# Side-chain substitutions in a nanobody against methyltransferase H

The target is ribosomal RNA large subunit methyltransferase H from Thermotogaceae.

Target sequence: MKIKIIVVGKLKGFATVAVQEYLKMLQGYSRIQIVQVKGSTYLDSSCDEHLLNQEAEQVMKHLKDDYVILLDERGKEYDSIGFAKHFEGLLALPKSLVFVIGGPFGVSETLRKRADEMISLSKLTFTHQLAVVVLLEQLLRAFKIINNEKYHY

Starting nanobody, numbered sequentially along its chain: EVQLVESGGGLVQPGGSLRLSCAASGFTFSKATMSWVRQAPGKGLEWIGVIRPNGDITYNPSLKSLVTISRDNSKNTLYLQMNSLRAEDTATYYCARMPRNGHGSSGDWELIWGQGTTVTVSS

Predicted complex (target, then binder):
């Protein structure tokens, strides 16, 4: 089973450590590849559609005939049990699953149209680094629920 | 060798009912989590539901009122009952054996799909 997580931006410091710990815990369930693509540089705090399109192009280079899940605050929300059930249904598809985490200004329309669905992990705003860690935690919890293993707390 | 063979497809009128079967062989069916998936012409794949060894079922909410999944472990057979069929239910229907790569699992199973059976809902 293969899962790819594409994140716009770099993972540094604490996030790198957290990601490695979660990948170790997940290795018995799935091969998870983290792909970091170059984020755009914003000097004046303004969003530029051209910059979003450049980010989308970098993400698209890593997509084939995959099932693409865009993490976006406007996506469908789940509690942990609901996410696990939905994730289990997606595992029945003969496609690799790819999660996409956009940069600080979101993603281009081109990337939204490519996505097969949008999911929100929370109405709260996360940095891209924290979003990766939260996603990995939810994947670990989902696998444990699917396998009827205890992961309370 | 693992095999999943779907049957029971065909032409059916709108409002009709149909039961699909999936004959399984080459693995311990009673310990497997199984699923149904469909693909309408020109559309993406859509999972229908997942049934666990103990009989617990998770349905795709968009299809929950239209389908019933069951299994008969003595016959190594998975079933999909569809009622009140509509033209939009025209699709190829696949059964699948779910992967089993969890920590503490008794075996490593990969996702296996059948070849599918085609349902056409048409007047």
């Amino acid at each position: 089973m293969k899962i790819k997580i594409i994140v716009v931006g770099k993972l540094k410091g604490f996030a790198t450590v957290a990601v490695q710990e979660y990948l170790k815990m997940l290795q018995g369930y799935s091969r998870i590849q983290i792909v970091q693509v170059k984020g755009s540089t914003y000097l004046d705090s303004s969003c530029d559609e051209h910059l979003l399109n450049q980010e989308a192009e970098q993400v698209m280079k890593h997509l084939k005939d995959d099932y693409v899940i865009l993490l976006d605050e406007r996506g469908k929300e789940y509690d942990s049990i609901g996410f696990a059930k939905h994730f289990e249904g997606l595992l029945a598809l003969p496609k690799s699953l790819v999660f996409v985490i956009g940069g600080p200004f979101g993603v281009s329309e081109t990337l939204r149209k490519r996505a097969d669905e949008m999911i929100s992990l929370s109405k709260l705003t996360f940095t891209h680094q924290l979003a990766v860690v939260v996603l990995l935690e939810q994947l670990l919890r989902a696998f444990k629920i699917i396998n009827n293993e205890k992961y309370h707390y | 060798e693992v095999q999943l063979v779907e049957s029971g497809g065909g032409l059916v009128q709108p409002g009709g009912s149909l039961r699909l079967s999936c004959a399984a062989s080459g693995f311990t069916f009673s310990k497997a989590t199984m699923s149904w998936v469909r693909q309408a012409p020109g559309k993406g794949l859509e999972w229908i539901g997942v049934i666990r060894p103990n009989g617990d079922i998770t349905y795709n909410p968009s299809l929950k009122s239209l389908v019933t999944i069951s299994r008969d472990n003595s016959k190594n057979t998975l079933y999909l009952q569809m009622n009140s069929l509509r033209a939009e239910d025209t699709a190829t229907y696949y059964c699948a054996r779910m992967p089993r790569n969890g920590h503490g699992s008794s075996g490593d199973w990969e996702l296996i799909w059948g070849q599918g059976t085609t349902v056409t809902v048409s007047s």

All structures here are computer models, and every effect on binding is predicted from them rather than measured.

## Round 1: Thr58Arg and Gly102Ala

Swap in Thr58Arg and Gly102Ala, and predicted binding ends up much weaker. In the starting design, our first parent sequence, CDR2's Thr58 rests against target Lys85, while CDR3's Gly102 has no stable partner. Arginine might repel that lysine, but the variant cannot be placed reliably, and either substitution could be responsible.

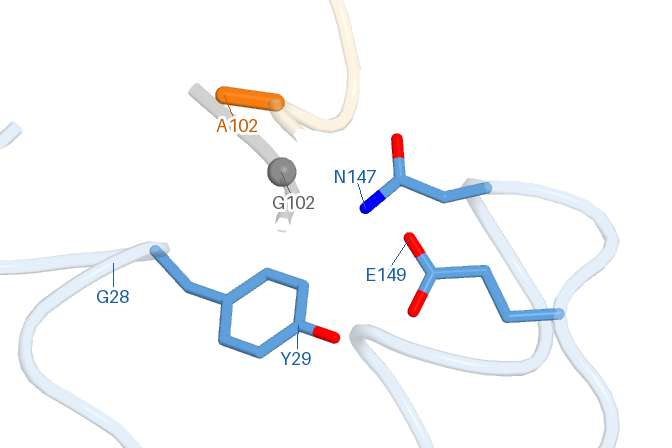
Gly102Ala overlaid on the parent's pose, with the old residue gray, the new one orange, and target Gly28, Tyr29 and Asn147 blue. Throughout, dashed lines are the polar contacts of just the one model drawn; only those that persist from model to model count as bonds in the text.

## Round 2: Arg52His and Pro99Phe

For Arg52His with Pro99Phe, the prediction is sharply reduced binding. The parent's Arg52, in CDR2, forms a salt bridge with target Glu88, and CDR3's Pro99 grazes target Leu91. No dependable pose emerges, but histidine, shorter and mostly neutral, probably replaces that charge pair poorly.

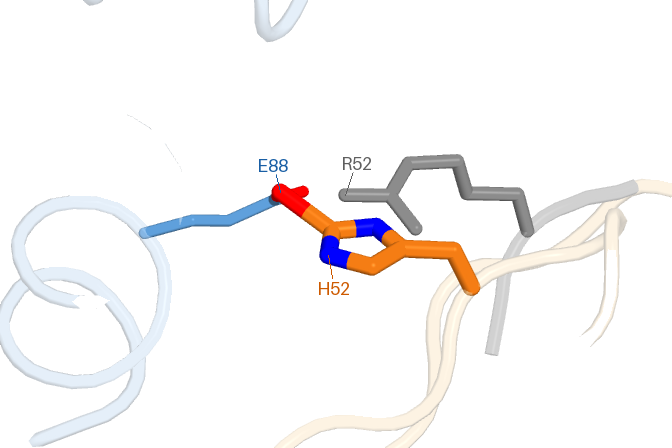
Arg52His beside target Glu88.

## Round 3: Ser35Thr and Thr58Leu

In the model, Ser35Thr and Thr58Leu appear to leave the nanobody far worse at binding. CDR1's Ser35 only brushes target Ala92, and threonine adds a methyl group there. Leucine at 58 removes a hydroxyl beside target Lys85. Crowding or lost polarity could matter, though the variant's placement is uncertain.

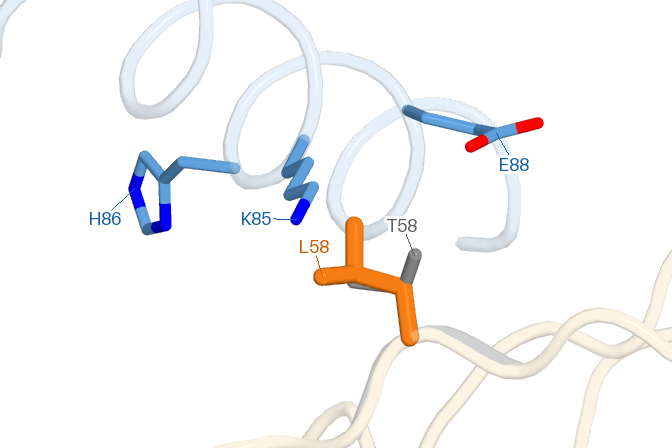
Thr58Leu overlaid on the parent's pose near target Lys85, His86 and Glu88.

## Round 4: Gly102Ser and Ser105Leu

Modeling suggests that, with Gly102Ser and Ser105Leu in CDR3, the nanobody roughly retains its affinity. Ser102 just reaches target Gly28 and Tyr29, while neither residue at 105 holds a lasting contact. Little seems to change at the interface, and the parent sequence stays.

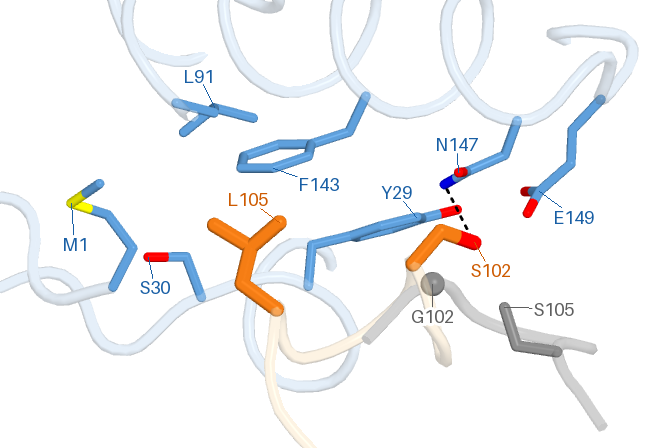
Gly102Ser and Ser105Leu with target Met1, Tyr29 and Asn147.

## Round 5: Arg52Tyr and Gly102Ala

The computed interaction of the Arg52Tyr, Gly102Ala variant loses much of the parent's strength. Tyrosine cannot supply the positive charge that pairs with target Glu88, and no clear binding mode is found. Both replacements of Arg52 fit a need for that bridge, although neither is tested alone.

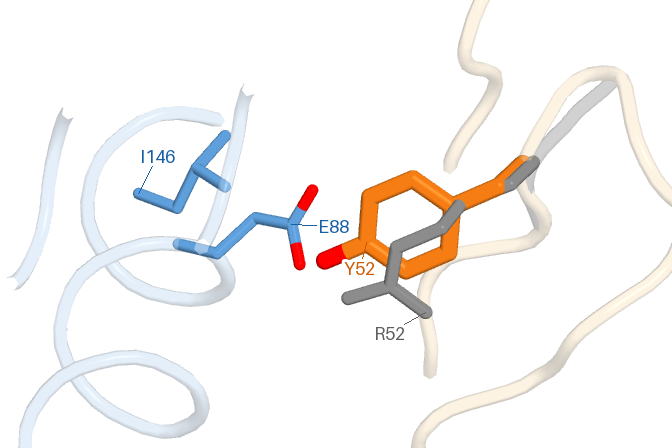
Arg52Tyr overlaid on the parent's pose with target Glu88 and Ile146.

## Round 6: Asn101Tyr

Against the target, Asn101Tyr is predicted to perform better than the parent sequence. CDR3's Asn101 lies against target Tyr29. The tyrosine reaches target Met1, Leu91 and Phe143, and its backbone hydrogen-bonds to target Asn147. Framework Trp47 also gains contact with target Leu90. The aromatic ring plausibly covers a hydrophobic patch that a small amide cannot. This variant becomes the parent sequence.

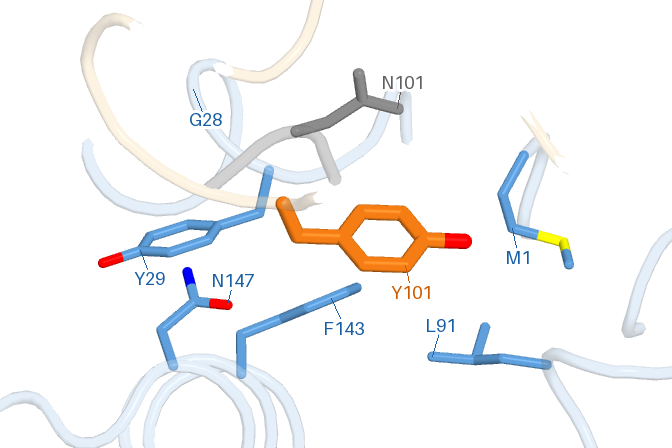
Asn101Tyr among target Met1, Tyr29, Leu91, Phe143 and Asn147.

## Round 7: Ser35Phe and Tyr101Leu

Introduce Ser35Phe and Tyr101Leu, and the expected result is a much weaker binder. Phenylalanine may crowd target Ala92, while leucine gives up the ring that meets target Leu91 and Phe143. Without a trustworthy pose, both explanations remain tentative.

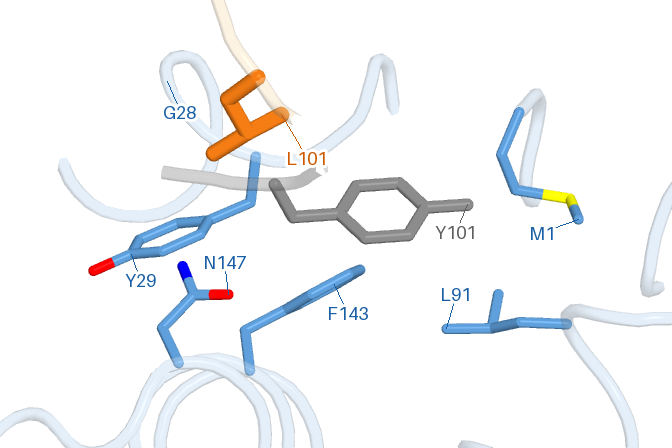
Tyr101Leu overlaid on the parent's pose near target Met1, Leu91 and Phe143.

## Round 8: Ser35Arg

For Ser35Arg alone, the predicted call is greatly reduced binding. The complex has no convincing arrangement, perhaps because a long, charged side chain cannot fit where serine skims the nonpolar target Ala92. The threonine and phenylalanine variants are also consistent with limited room.

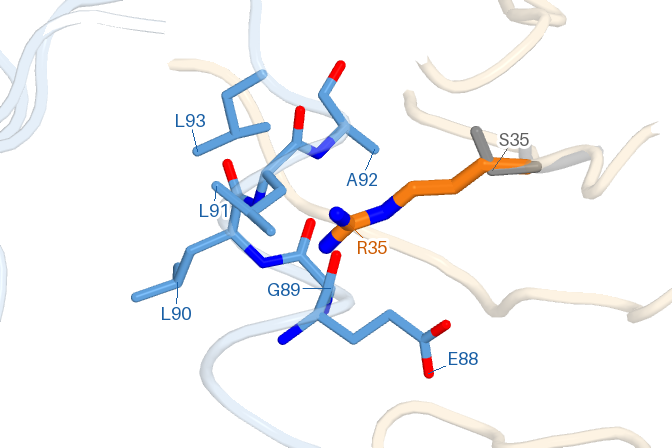
Ser35Arg overlaid on the parent's pose beside target Glu88 through Leu93.

## Round 9: Ser105Ala and Leu111Asn

Ser105Ala and Leu111Asn appear to leave the modeled nanobody worse at binding. CDR3's Leu111 nestles against target Ala92 and Pro94, whereas asparagine hydrogen-bonds to the target backbone at Leu91 and Ala92. Ala105 grazes target Gly28, and binder Trp109 gains contacts with target Met1 and Arg31, but binder Trp47, Met98 and Tyr101 all lose some packing. The new contacts apparently fail to compensate.

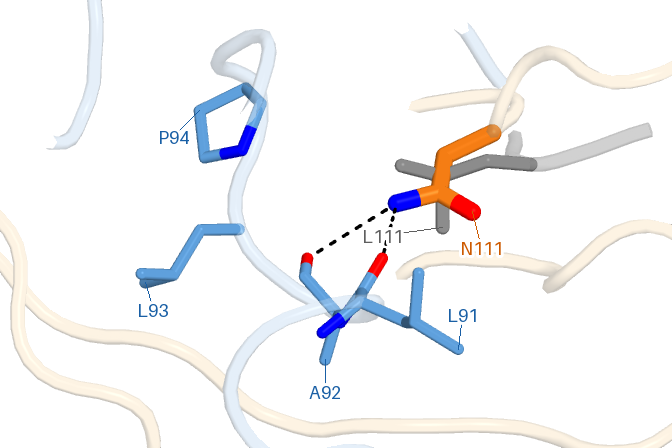
Leu111Asn beside target Leu91, Ala92 and Pro94.

## Round 10: Ser35Gly and Leu111Tyr

Modeling suggests that the nanobody gains affinity with Ser35Gly and Leu111Tyr. Tyr111 keeps the packing against target Ala92 and Pro94, extends it to Leu93, and hydrogen-bonds to the Ala92 backbone. Gly35 makes no persistent contact.

Elsewhere, binder Trp47 reaches target Leu93 and binder Thr58 hydrogen-bonds to target Glu88, while the binder's Trp113 loses its hydrogen bond and its Met98 and Tyr101 shed some packing. Either substitution could drive the gain, and both enter the parent sequence.

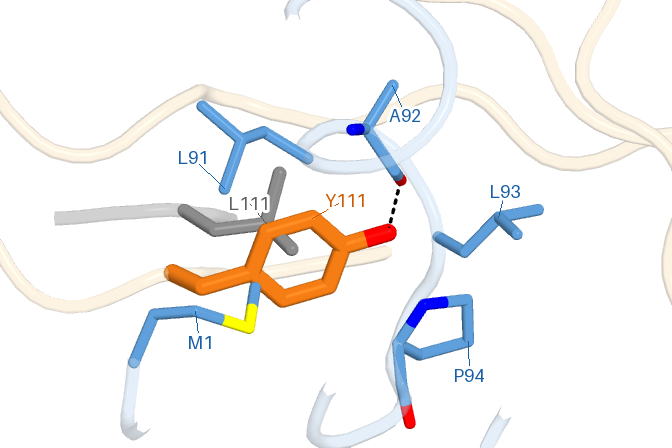
Leu111Tyr beside target Ala92, Leu93 and Pro94.

## Round 11: Ser106Thr and Tyr111Asn

With Ser106Thr and Tyr111Asn, the predicted interaction loses strength against the parent sequence. CDR3 position 106 has no steady partner before or after. Asn111 hydrogen-bonds to the backbone of target Leu91 but gives up tyrosine's packing along target Ala92 to Pro94, the likelier source of the loss.

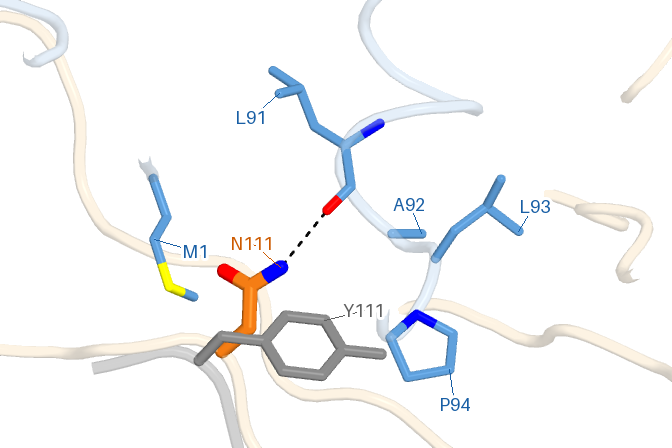
Tyr111Asn with target Leu91 through Pro94.

## Round 12: Thr33Lys and Tyr101His

The Thr33Lys, Tyr101His variant is computed to perform far worse than the parent sequence. In CDR1, Lys33 turns a glancing contact with target Glu88 into a salt bridge. His101 hydrogen-bonds to target Asn147 but lacks the packing that this parent's tyrosine makes with target Tyr29, Leu91 and Phe143. An extra charge pair seemingly cannot replace that hydrophobic coverage.

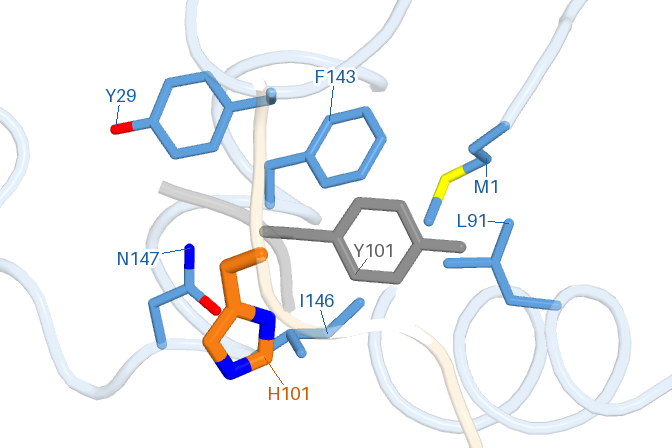
Tyr101His among target Tyr29, Leu91, Phe143 and Asn147.

## Round 13: Tyr111Asn

Swap in Tyr111Asn alone and predicted binding ends up much weaker. Packing along target Ala92 to Pro94 again gives way to a hydrogen bond with target Leu91, supporting a need for nonpolar surface here. The contacts do not explain why the loss is milder in round 11.

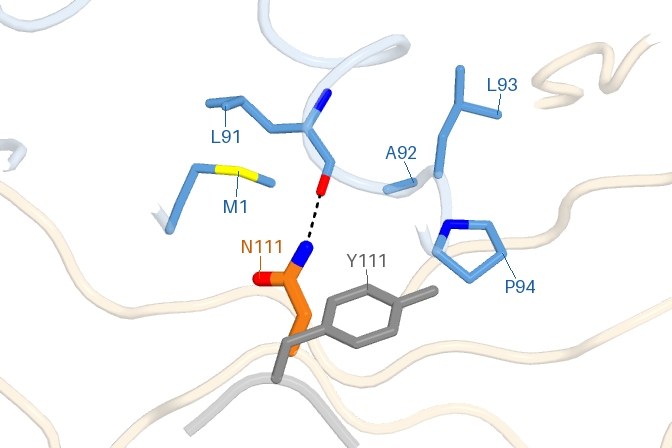
Tyr111Asn beside target Leu91, Ala92, Leu93 and Pro94.

## Round 14: Tyr111Ile

For Tyr111Ile, the prediction is a steep drop in binding. Isoleucine has no hydroxyl to offer the backbone of target Ala92, and the variant finds no reliable pose. Hydrophobicity alone seems insufficient, and branching close to the main chain may fit poorly.

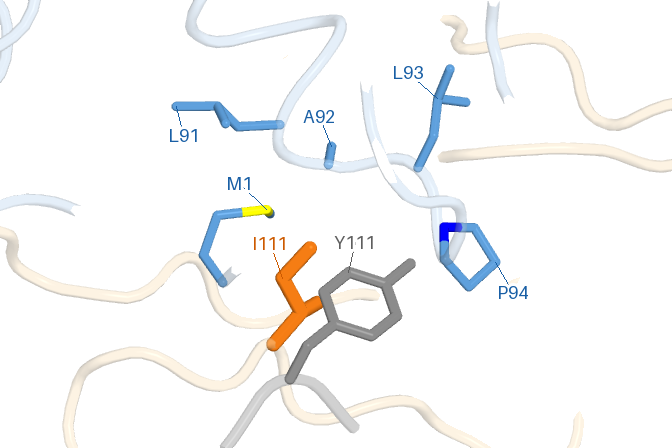
Tyr111Ile with target Ala92, Leu93 and Pro94.

## Round 15: Thr58Gln and Tyr111Trp

In the model, Thr58Gln and Tyr111Trp appear to leave the nanobody far worse at binding. Glutamine may disrupt threonine's contacts with target Lys85 and Glu88, and tryptophan may be too bulky beside target Pro94. The bound geometry is unresolved, and the two effects cannot be separated.

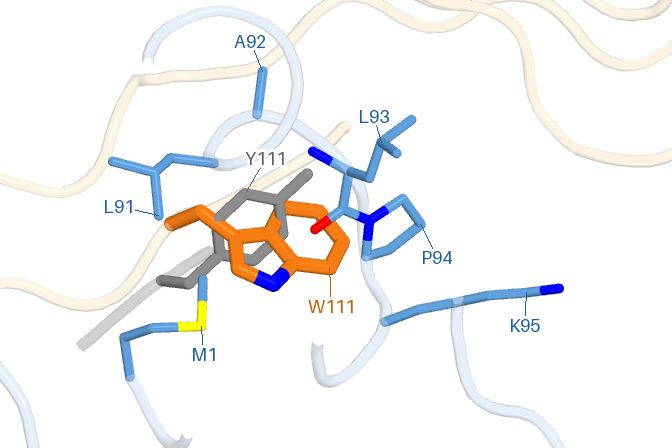
Tyr111Trp near target Ala92, Pro94 and Lys95.

## Round 16: Met98Ile and Tyr111Leu

Modeling suggests that, with Met98Ile and Tyr111Leu, the nanobody gains affinity. CDR3's Ile98 keeps methionine's contact with target Ala92 but releases target Leu91, which binder Pro99 now covers in place of Tyr101. Leu111 gives up tyrosine's hydrogen bond and again lies against target Ala92 and Pro94.

Binder Tyr101 regains target Met1, binder Trp47 trades target Leu93 for His86, and binder Thr58 loses its hydrogen bond. The benefit may come from this broader repacking, so neither substitution earns sole credit. Both are kept.

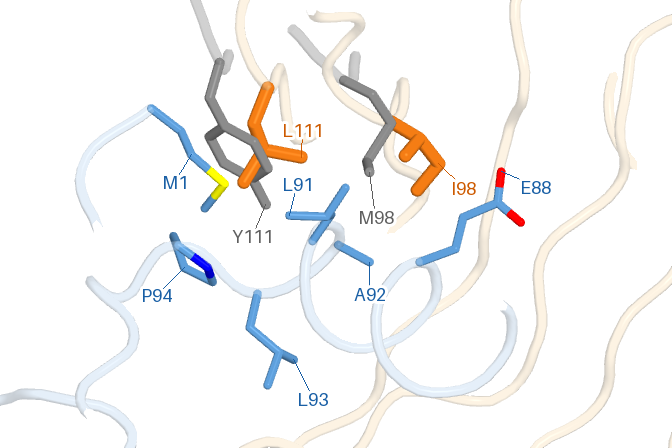
Met98Ile and Tyr111Leu with target Leu91, Ala92 and Pro94.

## What the predictions favor

The best design comes from round 16. It differs from the start by Ser35Gly, Met98Ile and Asn101Tyr, and its predicted binding is far better.

Final sequence: EVQLVESGGGLVQPGGSLRLSCAASGFTFSKATMGWVRQAPGKGLEWIGVIRPNGDITYNPSLKSLVTISRDNSKNTLYLQMNSLRAEDTATYYCARIPRYGHGSSGDWELIWGQGTTVTVSS

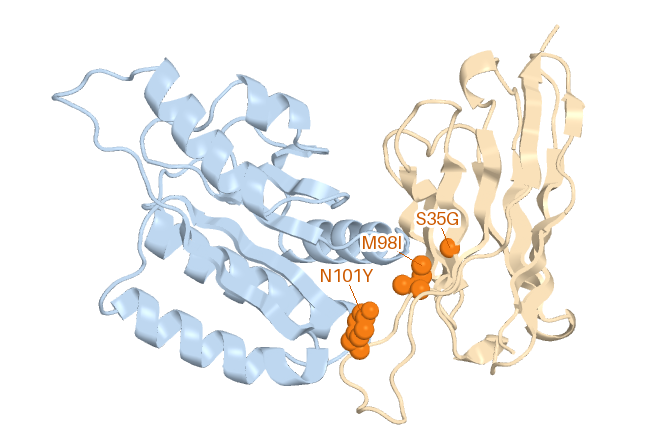
The final complex, with the target pale blue, the nanobody pale orange, and side chains that differ from the start as orange spheres.

The predictions favor a binder that covers the target's largely nonpolar stretch from Gly89 to Pro94, using framework Val37, Leu45, Trp47 and Trp113 together with CDR3's Ile98, Pro99 and Leu111. The clearest single gain is tyrosine at binder position 101, facing target Met1, Tyr29 and Phe143. At the polar edge, the models favor keeping Arg52 opposite target Glu88 and Thr58 beside target Lys85, although that evidence comes from paired substitutions.

Binder position 35 appears to need a very small residue, glycine or serine, and position 111 does best with leucine or tyrosine. The predictions discourage bulk at 35, leucine or histidine at 101, and asparagine, isoleucine or possibly tryptophan at 111. Above all, they disfavor giving up well-fitted hydrophobic packing for an extra hydrogen bond or salt bridge.